Editing a minibinder against a Thil AANH domain-containing protein

The target is a Thil AANH domain-containing protein from a Candidatus Aenigmatarchaeota archaeon.

Target sequence: MRKHYILHITSDYMMPKTICLVSGGIDSPVAAALMSKRFEIIPLHFNHYPFYCEESFALAMKVLERLKEITGFKTLVIVPWGRVLKRIHHELRDRRYACVLCRRAMLDAACRVAKIFDASSITTGEALGQKASQTLENLNAISHGIDCTIERPLIGMDKDEIVKISKELDLYMDKHVGCCKAVPEFPKTRTSPKIVSKLYEELNLGEAVSEAVSRIYKSTGDVHQAYMEYMKIMMGEDFG

Starting binder: DDDDDDDGFSRKERIKALIKMIIIQLKRAKDPDSDDTKEFRERLKKLKKKLKELGDDDDEEINKLLN

This is the structural model for those sequences.
């Protein structure tokens, strides 16, 4: 068998890596699967414990098991996100900004993880107009100041296209949950980079993200085993 | 009402979250006799006892998961 990299004459060819933000929702696993055709993907899941996400974590791990079967990804990263959510939930005065701040913090965290794994980009499942917070203005505001490449392979797809791909790849589950208690009753649908950056600094979210990234869990093995191990980590953090 | 965690979460709410997560894992267990599954059953027993000691032993969501 020939080496996979002989298409390049100057050095060993390796697929560039991308950090794929993956939840138990429909869109982000599809984005990761599409990116796997040209990138070595490293799925990254934000675990919201102890916020209301009990089914969400189990569903995300089930989706990641299937994603591994489809793509052969080697590395899974789990980021403990509860303290970041606590910071936003308790310190943000204008709750309408909770979702955009959380998303910016997730991009910040993913970009830091990308540097750890020498990945050339991060990937999200964001698509325009599918959620109140997924407007061009909000995507620009959360991306401002993020110093790594953000791939959004679903940006122009409608929901029917995404669901079709999900079903064709057998990523569509009986239930999809990306719940987060930080979502406000009336989320901000338009904001600016200046406002988001100001709030981000006021809440010291860069520090919270740095702390969360310092506590990442990395698995190179079975996804179900990673799930079992992370359950034990969560129990150990509260009981010593 | 004993909330001694400065993370902004009551100890009751964290214990409830752990109980729910363990119940979900036990329902998905492929081998009910594995060492991990036995450990989760023992931990569930301890968490239920701690929740009862905190005066909150009839949680609607936990009861739904057990059924």
């Amino acid at each position: 068998m020939r080496k996979h990299y002989i298409l390049h004459i100057t050095s060993d060819y390796m697929m560039p890596k991308t950090i794929c933000l993956v939840s138990g929702g429909i869109d982000s696993p599809v984005a990761a699967a599409l990116m796997s055709k040209r990138f070595e993907i490293i799925p990254l899941h934000f675990n919201h414990y102890p916020f209301y996400c009990e089914e969400s974590f189990a569903l995300a791990m089930k989706v990641l098991e299937r994603l591994k079967e489809i793509t052969g990804f080697k590395t899974l990263v789990i980021v403990p996100w509860g303290r970041v959510l606590k910071r936003i939930h308790h310190e943000l005065r204008d709750r309408r900004y909770a979702c955009v701040l959380c998303r910016r913090a997730m991009l910040d965290a993913a970009c830091r993880v990308a540097k750890i794994f020498d990945a050339s980009s991060i990937t999200t499942g964001e698509a325009l107009g599918q959620k109140a917070s997924q407007t061009l203005e909000n995507l620009n505001a959360i991306s401002h100041g993020i110093d790594c490449t953000i791939e959004r392979p679903l940006i122009g797809m409608d929901k029917d296209e995404i669901v079709k791909i999900s079903k064709e790849l057998d990523l569509y589950m009986d239930k999809h949950v990306g719940c987060c208690k930080a979502v406000p009753e009336f989320p901000k649908t338009r904001t600016s980079p200046k406002i988001v950056s100001k709030l981000y600094e006021e809440l010291n979210l860069g520090e919270a993200v740095s702390e969360a990234v310092s506590r990442i869990y990395k698995s190179t093995g079975d996804v179900h085993q990673a799930y079992m191990e992370y359950m034990k980590i969560m129990m150990g953090e509260d009981f010593g | 009402d004993d909330d001694d965690d400065d993370d902004g979460f009551s100890r009751k709410e964290r214990i409830k979250a752990l109980i729910k997560m363990i119940i979900i894992q036990l329902k998905r267990a492929k081998d009910p006799d594995s060492d991990d599954t036995k450990e989760f059953r023992e931990r569930l027993k301890k968490l239920k006892k701690k929740l009862k000691e905190l005066g909150d032993d009839d949680d609607e969501e936990i009861n739904k998961l057990l059924n």

All structures and changes in binding described here are computed predictions, and none has been measured.

The first step makes Q25V in the binder's first helix and K64R in its third, and the predicted effect on binding is a large improvement. The starting binder has no reliable placement on the target. Now V25 sits against target Y227, M228 and M231, while R64 makes no lasting contact. A nonpolar valine plausibly suits this greasy patch better than glutamine, though the edits are not tested apart. This design becomes the current lead.

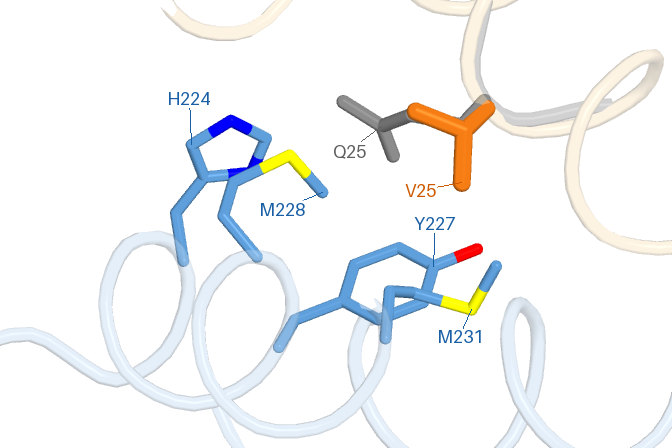
Q25V beside target H224, Y227, M228 and M231, with the old side chain gray, the new one orange and target residues blue. Each close-up shows one of several predicted models, with close polar atoms joined by dashes; the text follows the consensus of the predictions, so the two can differ.

Next, R11N and D36E are expected to leave binding about as it is. Binder R11, in the first helix, only grazes target F239, and asparagine loses that touch. In the second helix, E36 keeps the aspartate's packing on target M228 but drops its salt bridge to K232, suggesting that this bridge is dispensable. The current lead stays.

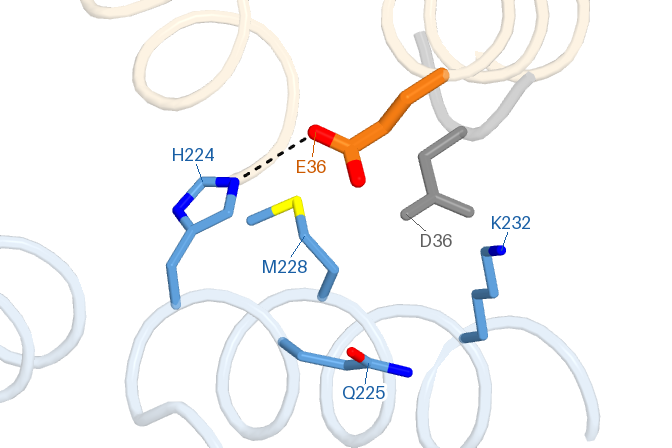
D36E with target H224, Q225, M228 and K232.

A single edit, L18M, is made in the first helix. The predicted outcome is better binding. Methionine meets the same target residues as leucine: Y49, M234, M235 and F239. Elsewhere, binder M21 gains contact with target Y49 and binder D7 pairs with target K86, while binder E39 loses its bridge to K232. The flexible, unbranched methionine may let the helix settle more snugly. L18M is carried forward.

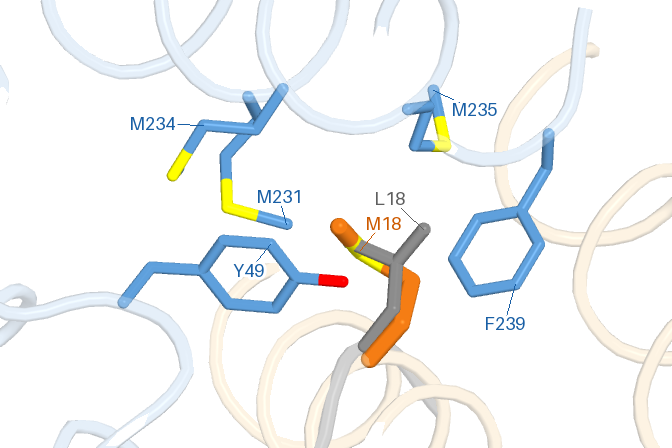
L18M among target Y49, M231, M234, M235 and F239.

Carrying D7K and K20R, the binder probably binds much like the current lead. Reversing the charge at loop position 7 breaks the salt bridge to target K86, but binder D4 takes it over, so the acidic tail seems able to compensate. In the first helix, K20 rests on target E54, whereas R20 lies near the similarly charged target K181. Neither edit is kept.

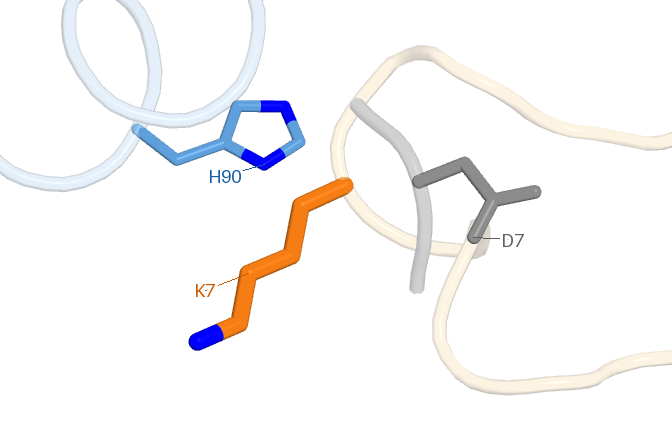
D7K near target H90, with the old binder laid onto the new pose.

The predicted effect of K30R and L65R is neutral. In the loop after the first helix, R30 retains lysine's contacts with target E65 and H224 and adds a salt bridge to D222. Binder K20 also gains one to target E54, while position 65, in the third helix, makes no stable contact either way. Such charge pairs may earn little because water competes for them. The current lead is unchanged.

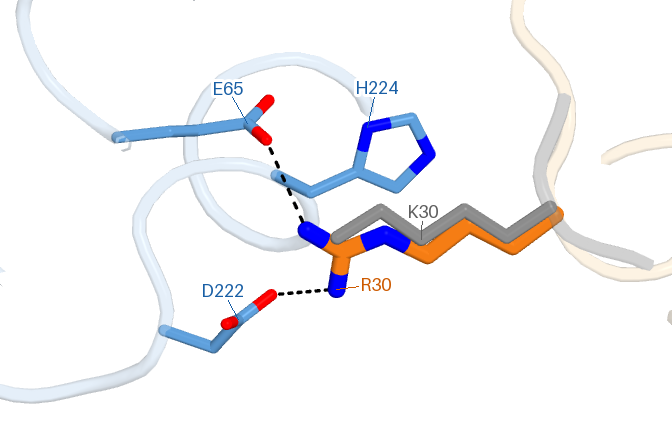
K30R with target E65, D222 and H224.

R43K, in the second helix, is expected to make little difference to binding. Arginine lies on target M235 and hydrogen-bonds to the backbone of F239 and G240. Lysine gives up the G240 bond, keeps the rest and adds packing on F239. Either long, positive side chain appears to serve, and R43 stays.

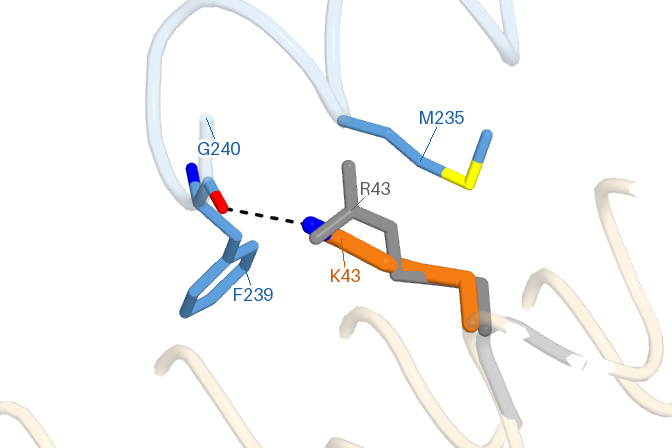
R43K with target M235, F239 and G240.

The following step puts E60P into the third helix. The computed outcome is essentially no change. Neither residue has a persistent contact with the target. Proline often disrupts helices, but any disturbance here seems not to matter to the interface. The edit is left behind.

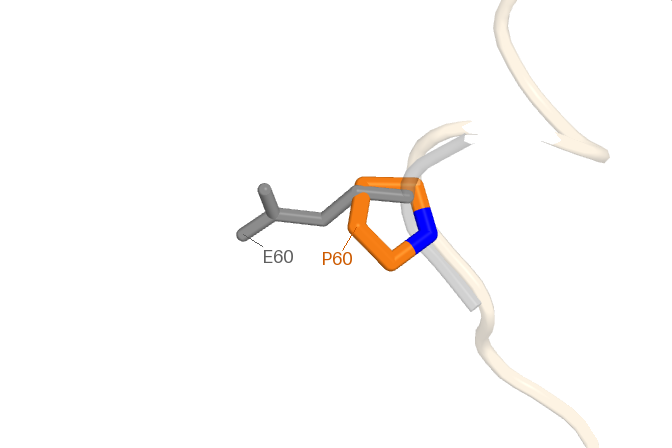
E60P, with no target residue close enough to be drawn.

With D2L and V25E, the binder is predicted to bind far more weakly than the current lead. Position 2, in the tail, stays clear of the target. E25 hydrogen-bonds to target Y227 and still lies against Y227 and M228, but loses valine's contact with M231. Binder I22 also leaves target M235. The likely cost is a charge pushed into a nonpolar patch, which fits the poor showing of polar glutamine here. Both edits are dropped.

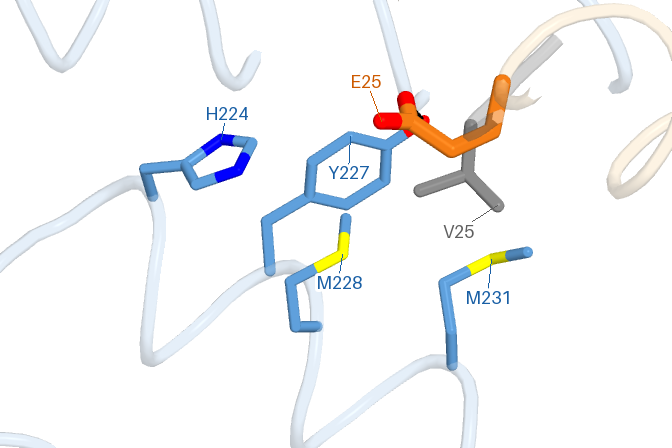
V25E against target H224, Y227, M228 and M231.

The modelled effect of D6F, M21I and R28V is a large reduction in binding. In the tail, F6 gains packing on target F51 and H89. In the first helix, I21 keeps methionine's contacts with target Y49, F57 and M231, but exchanges C53 and M234 for Y52. R28 packs against target A58 and hydrogen-bonds to its backbone, whereas V28 merely brushes M61 and H224. Shorter, branched side chains may fit this helix and its site poorly, but the blame cannot be divided. The current lead holds.

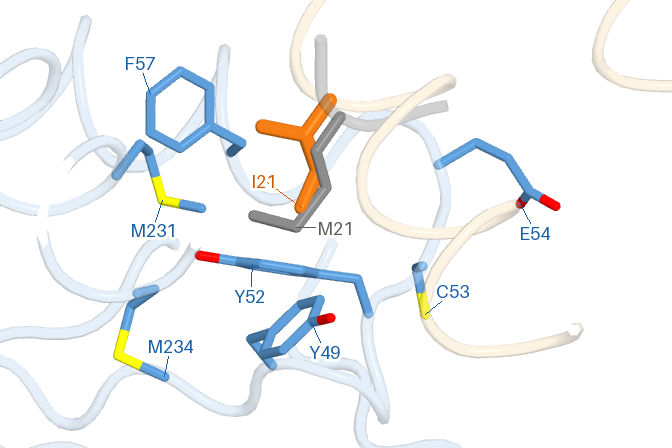
M21I among target Y49, Y52, C53, E54, F57, M231 and M234.

Together, I22T, D36E and F40W are expected to weaken binding greatly. The binder no longer has a reliable placement, so only the old contacts can be read. Binder I22, in the first helix, touches target M235, and F40, in the second, nestles among target M228, M231, K232 and M235. Since D36E was tolerated earlier, suspicion falls on the polar threonine, the bulky tryptophan or both. None is retained.

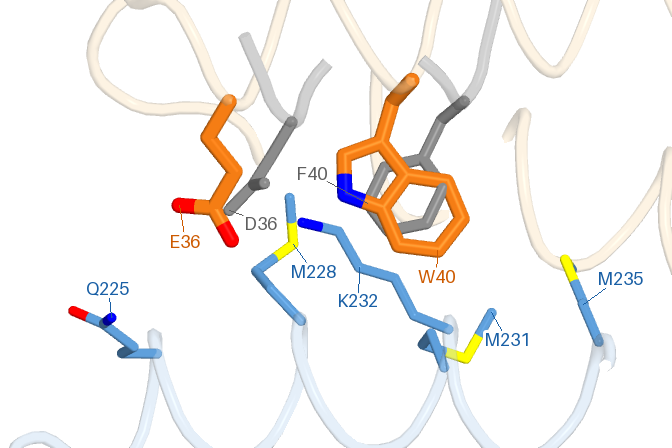
F40W and D36E with target Q225, M228, M231, K232 and M235.

The binder next receives A29N and D36F. The predicted outcome is a steep decline, again with no trustworthy placement. In the current lead, loop residue A29 just reaches target H224, and D36 pairs with target K232. Losing that bridge was harmless with E36, so it is an unlikely explanation by itself. An aromatic ring may crowd the site, or asparagine may alter the loop. Both edits are discarded.

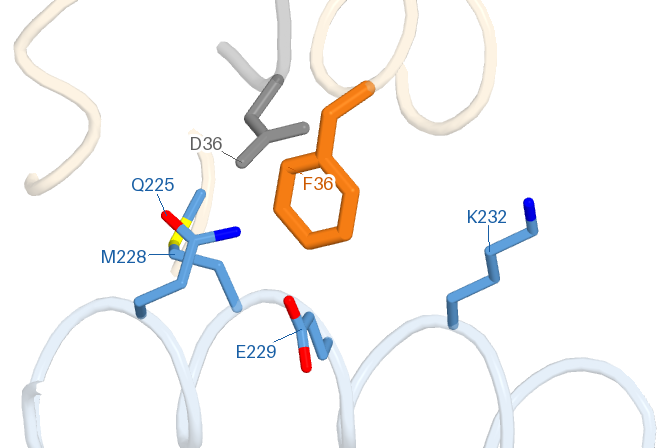
D36F with target Q225, M228, E229 and K232.

Carrying K50L in its second helix, the binder is probably about as strong as the current lead. Neither lysine nor leucine holds a contact with the target in these models. The bridge from binder D7 to target K86 disappears at no evident cost. The edit is not adopted at this step.

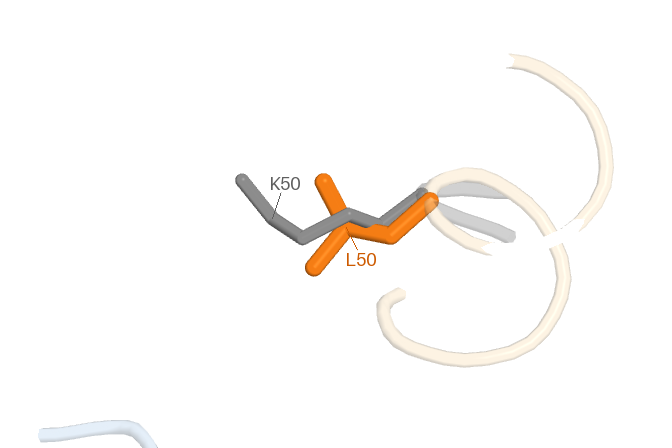
K50L, with no target residue near enough to be shown.

The predicted effect of R14V and R28A, both in the first helix, is a large loss of binding. V14 still touches target P50 but cannot form arginine's salt bridge to D238. A28 gives up target A58 and only skims H224. Binder I15 also loses target F239. Shortening side chains near both ends of the helix may loosen its hold, though neither edit is isolated. The current lead remains.

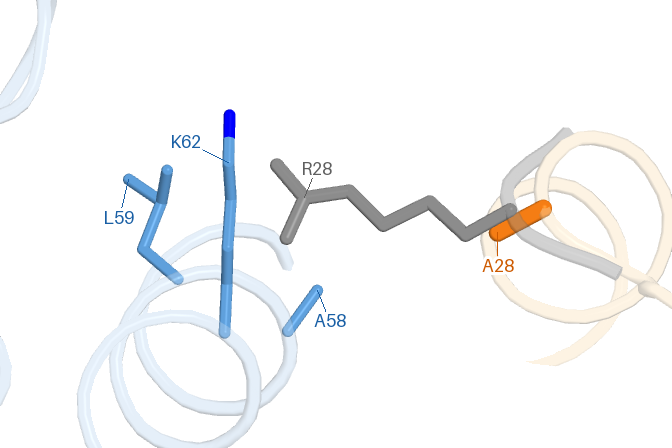
R28A near target A58, L59 and K62.

I15A, R28M and K50L are expected to improve binding. In the first helix, A15 keeps isoleucine's contact with target F239, and M28 trades arginine's hold on A58 for packing on target M61 and K62. Binder L50 and R14 now reach F239 too, and binder F9 meets target G82. Since K50L alone was neutral, the smaller A15 may be letting the binder close around F239, but no edit can claim the gain. Methionine's fit suggests that position 28 needs length more than charge. All three edits enter the current lead.

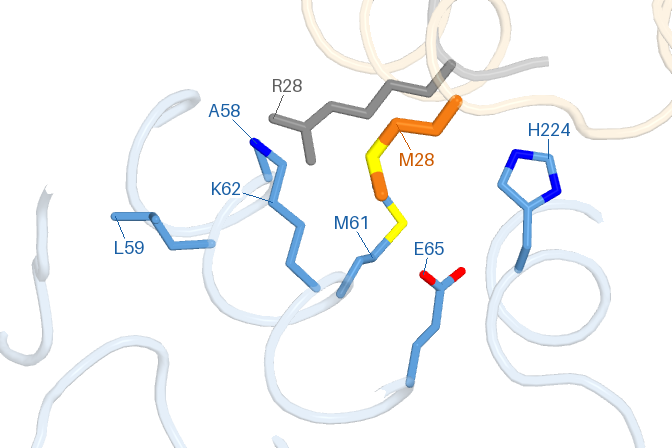
R28M with target A58, L59, M61, K62, E65 and H224.

Another step makes R11L and A17G in the first helix. The modelled outcome is no appreciable change. L11 packs against target F239, which arginine scarcely reaches, while glycine loses most of alanine's contact with target Y49 and P50. Binder R14 loses P50 and its bridge to D238 but gains a backbone hydrogen bond with Y49. Gains and losses may cancel, and the edits are not kept.

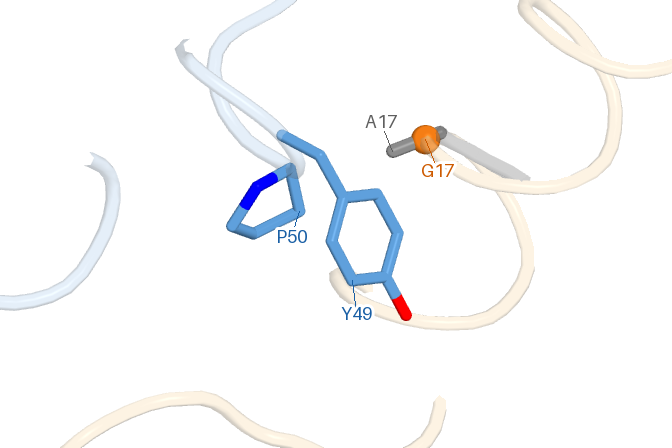
A17G beside target Y49 and P50.

The best design overall carries I15A, L18M, Q25V, R28M, K50L and K64R. It is predicted to bind far better than the start, with a confidently modelled interface.

Final binder: DDDDDDDGFSRKERAKAMIKMIIIVLKMAKDPDSDDTKEFRERLKKLKKLLKELGDDDDEEINRLLN

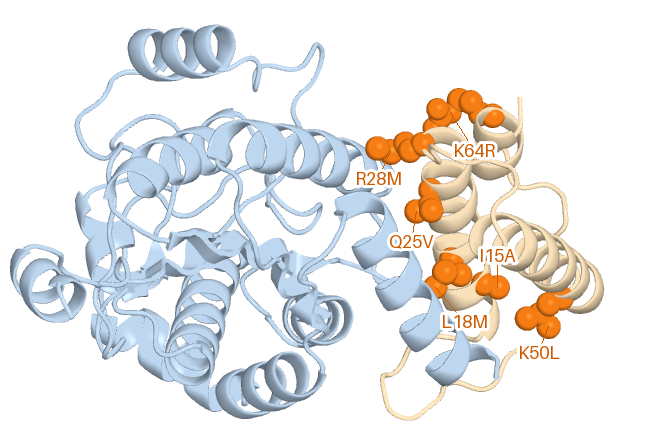
The whole final complex, with the target pale blue, the binder pale orange and side chains that differ from the start as orange spheres.

The predictions favor a binder that covers the target's nonpolar surface at Y49, F57, M61, M228, M231, M234, M235 and F239. Its first helix does most of this, with flexible methionines at 18 and 21, isoleucines at 22 and 24, a small nonpolar valine at 25 and a long side chain at 28. Binder F40 covers the target's methionines from the second helix, A15, L47 and L50 gather around target F239, and loop residue F9 lies against target P50 and F51. Of these choices, only M18 is shown to help by itself.

Around the edge, binder R14, K30, D36 and R64 pair with target D238, D222, K232 and E54 respectively, and position 43 accepts arginine or lysine. Individual salt bridges often come and go with little predicted effect, so packing deserves priority. The predictions argue against a polar or charged residue at 25 and short side chains at 28. They also counsel caution with I21, T22, F36 and W40, although each appears only alongside other edits.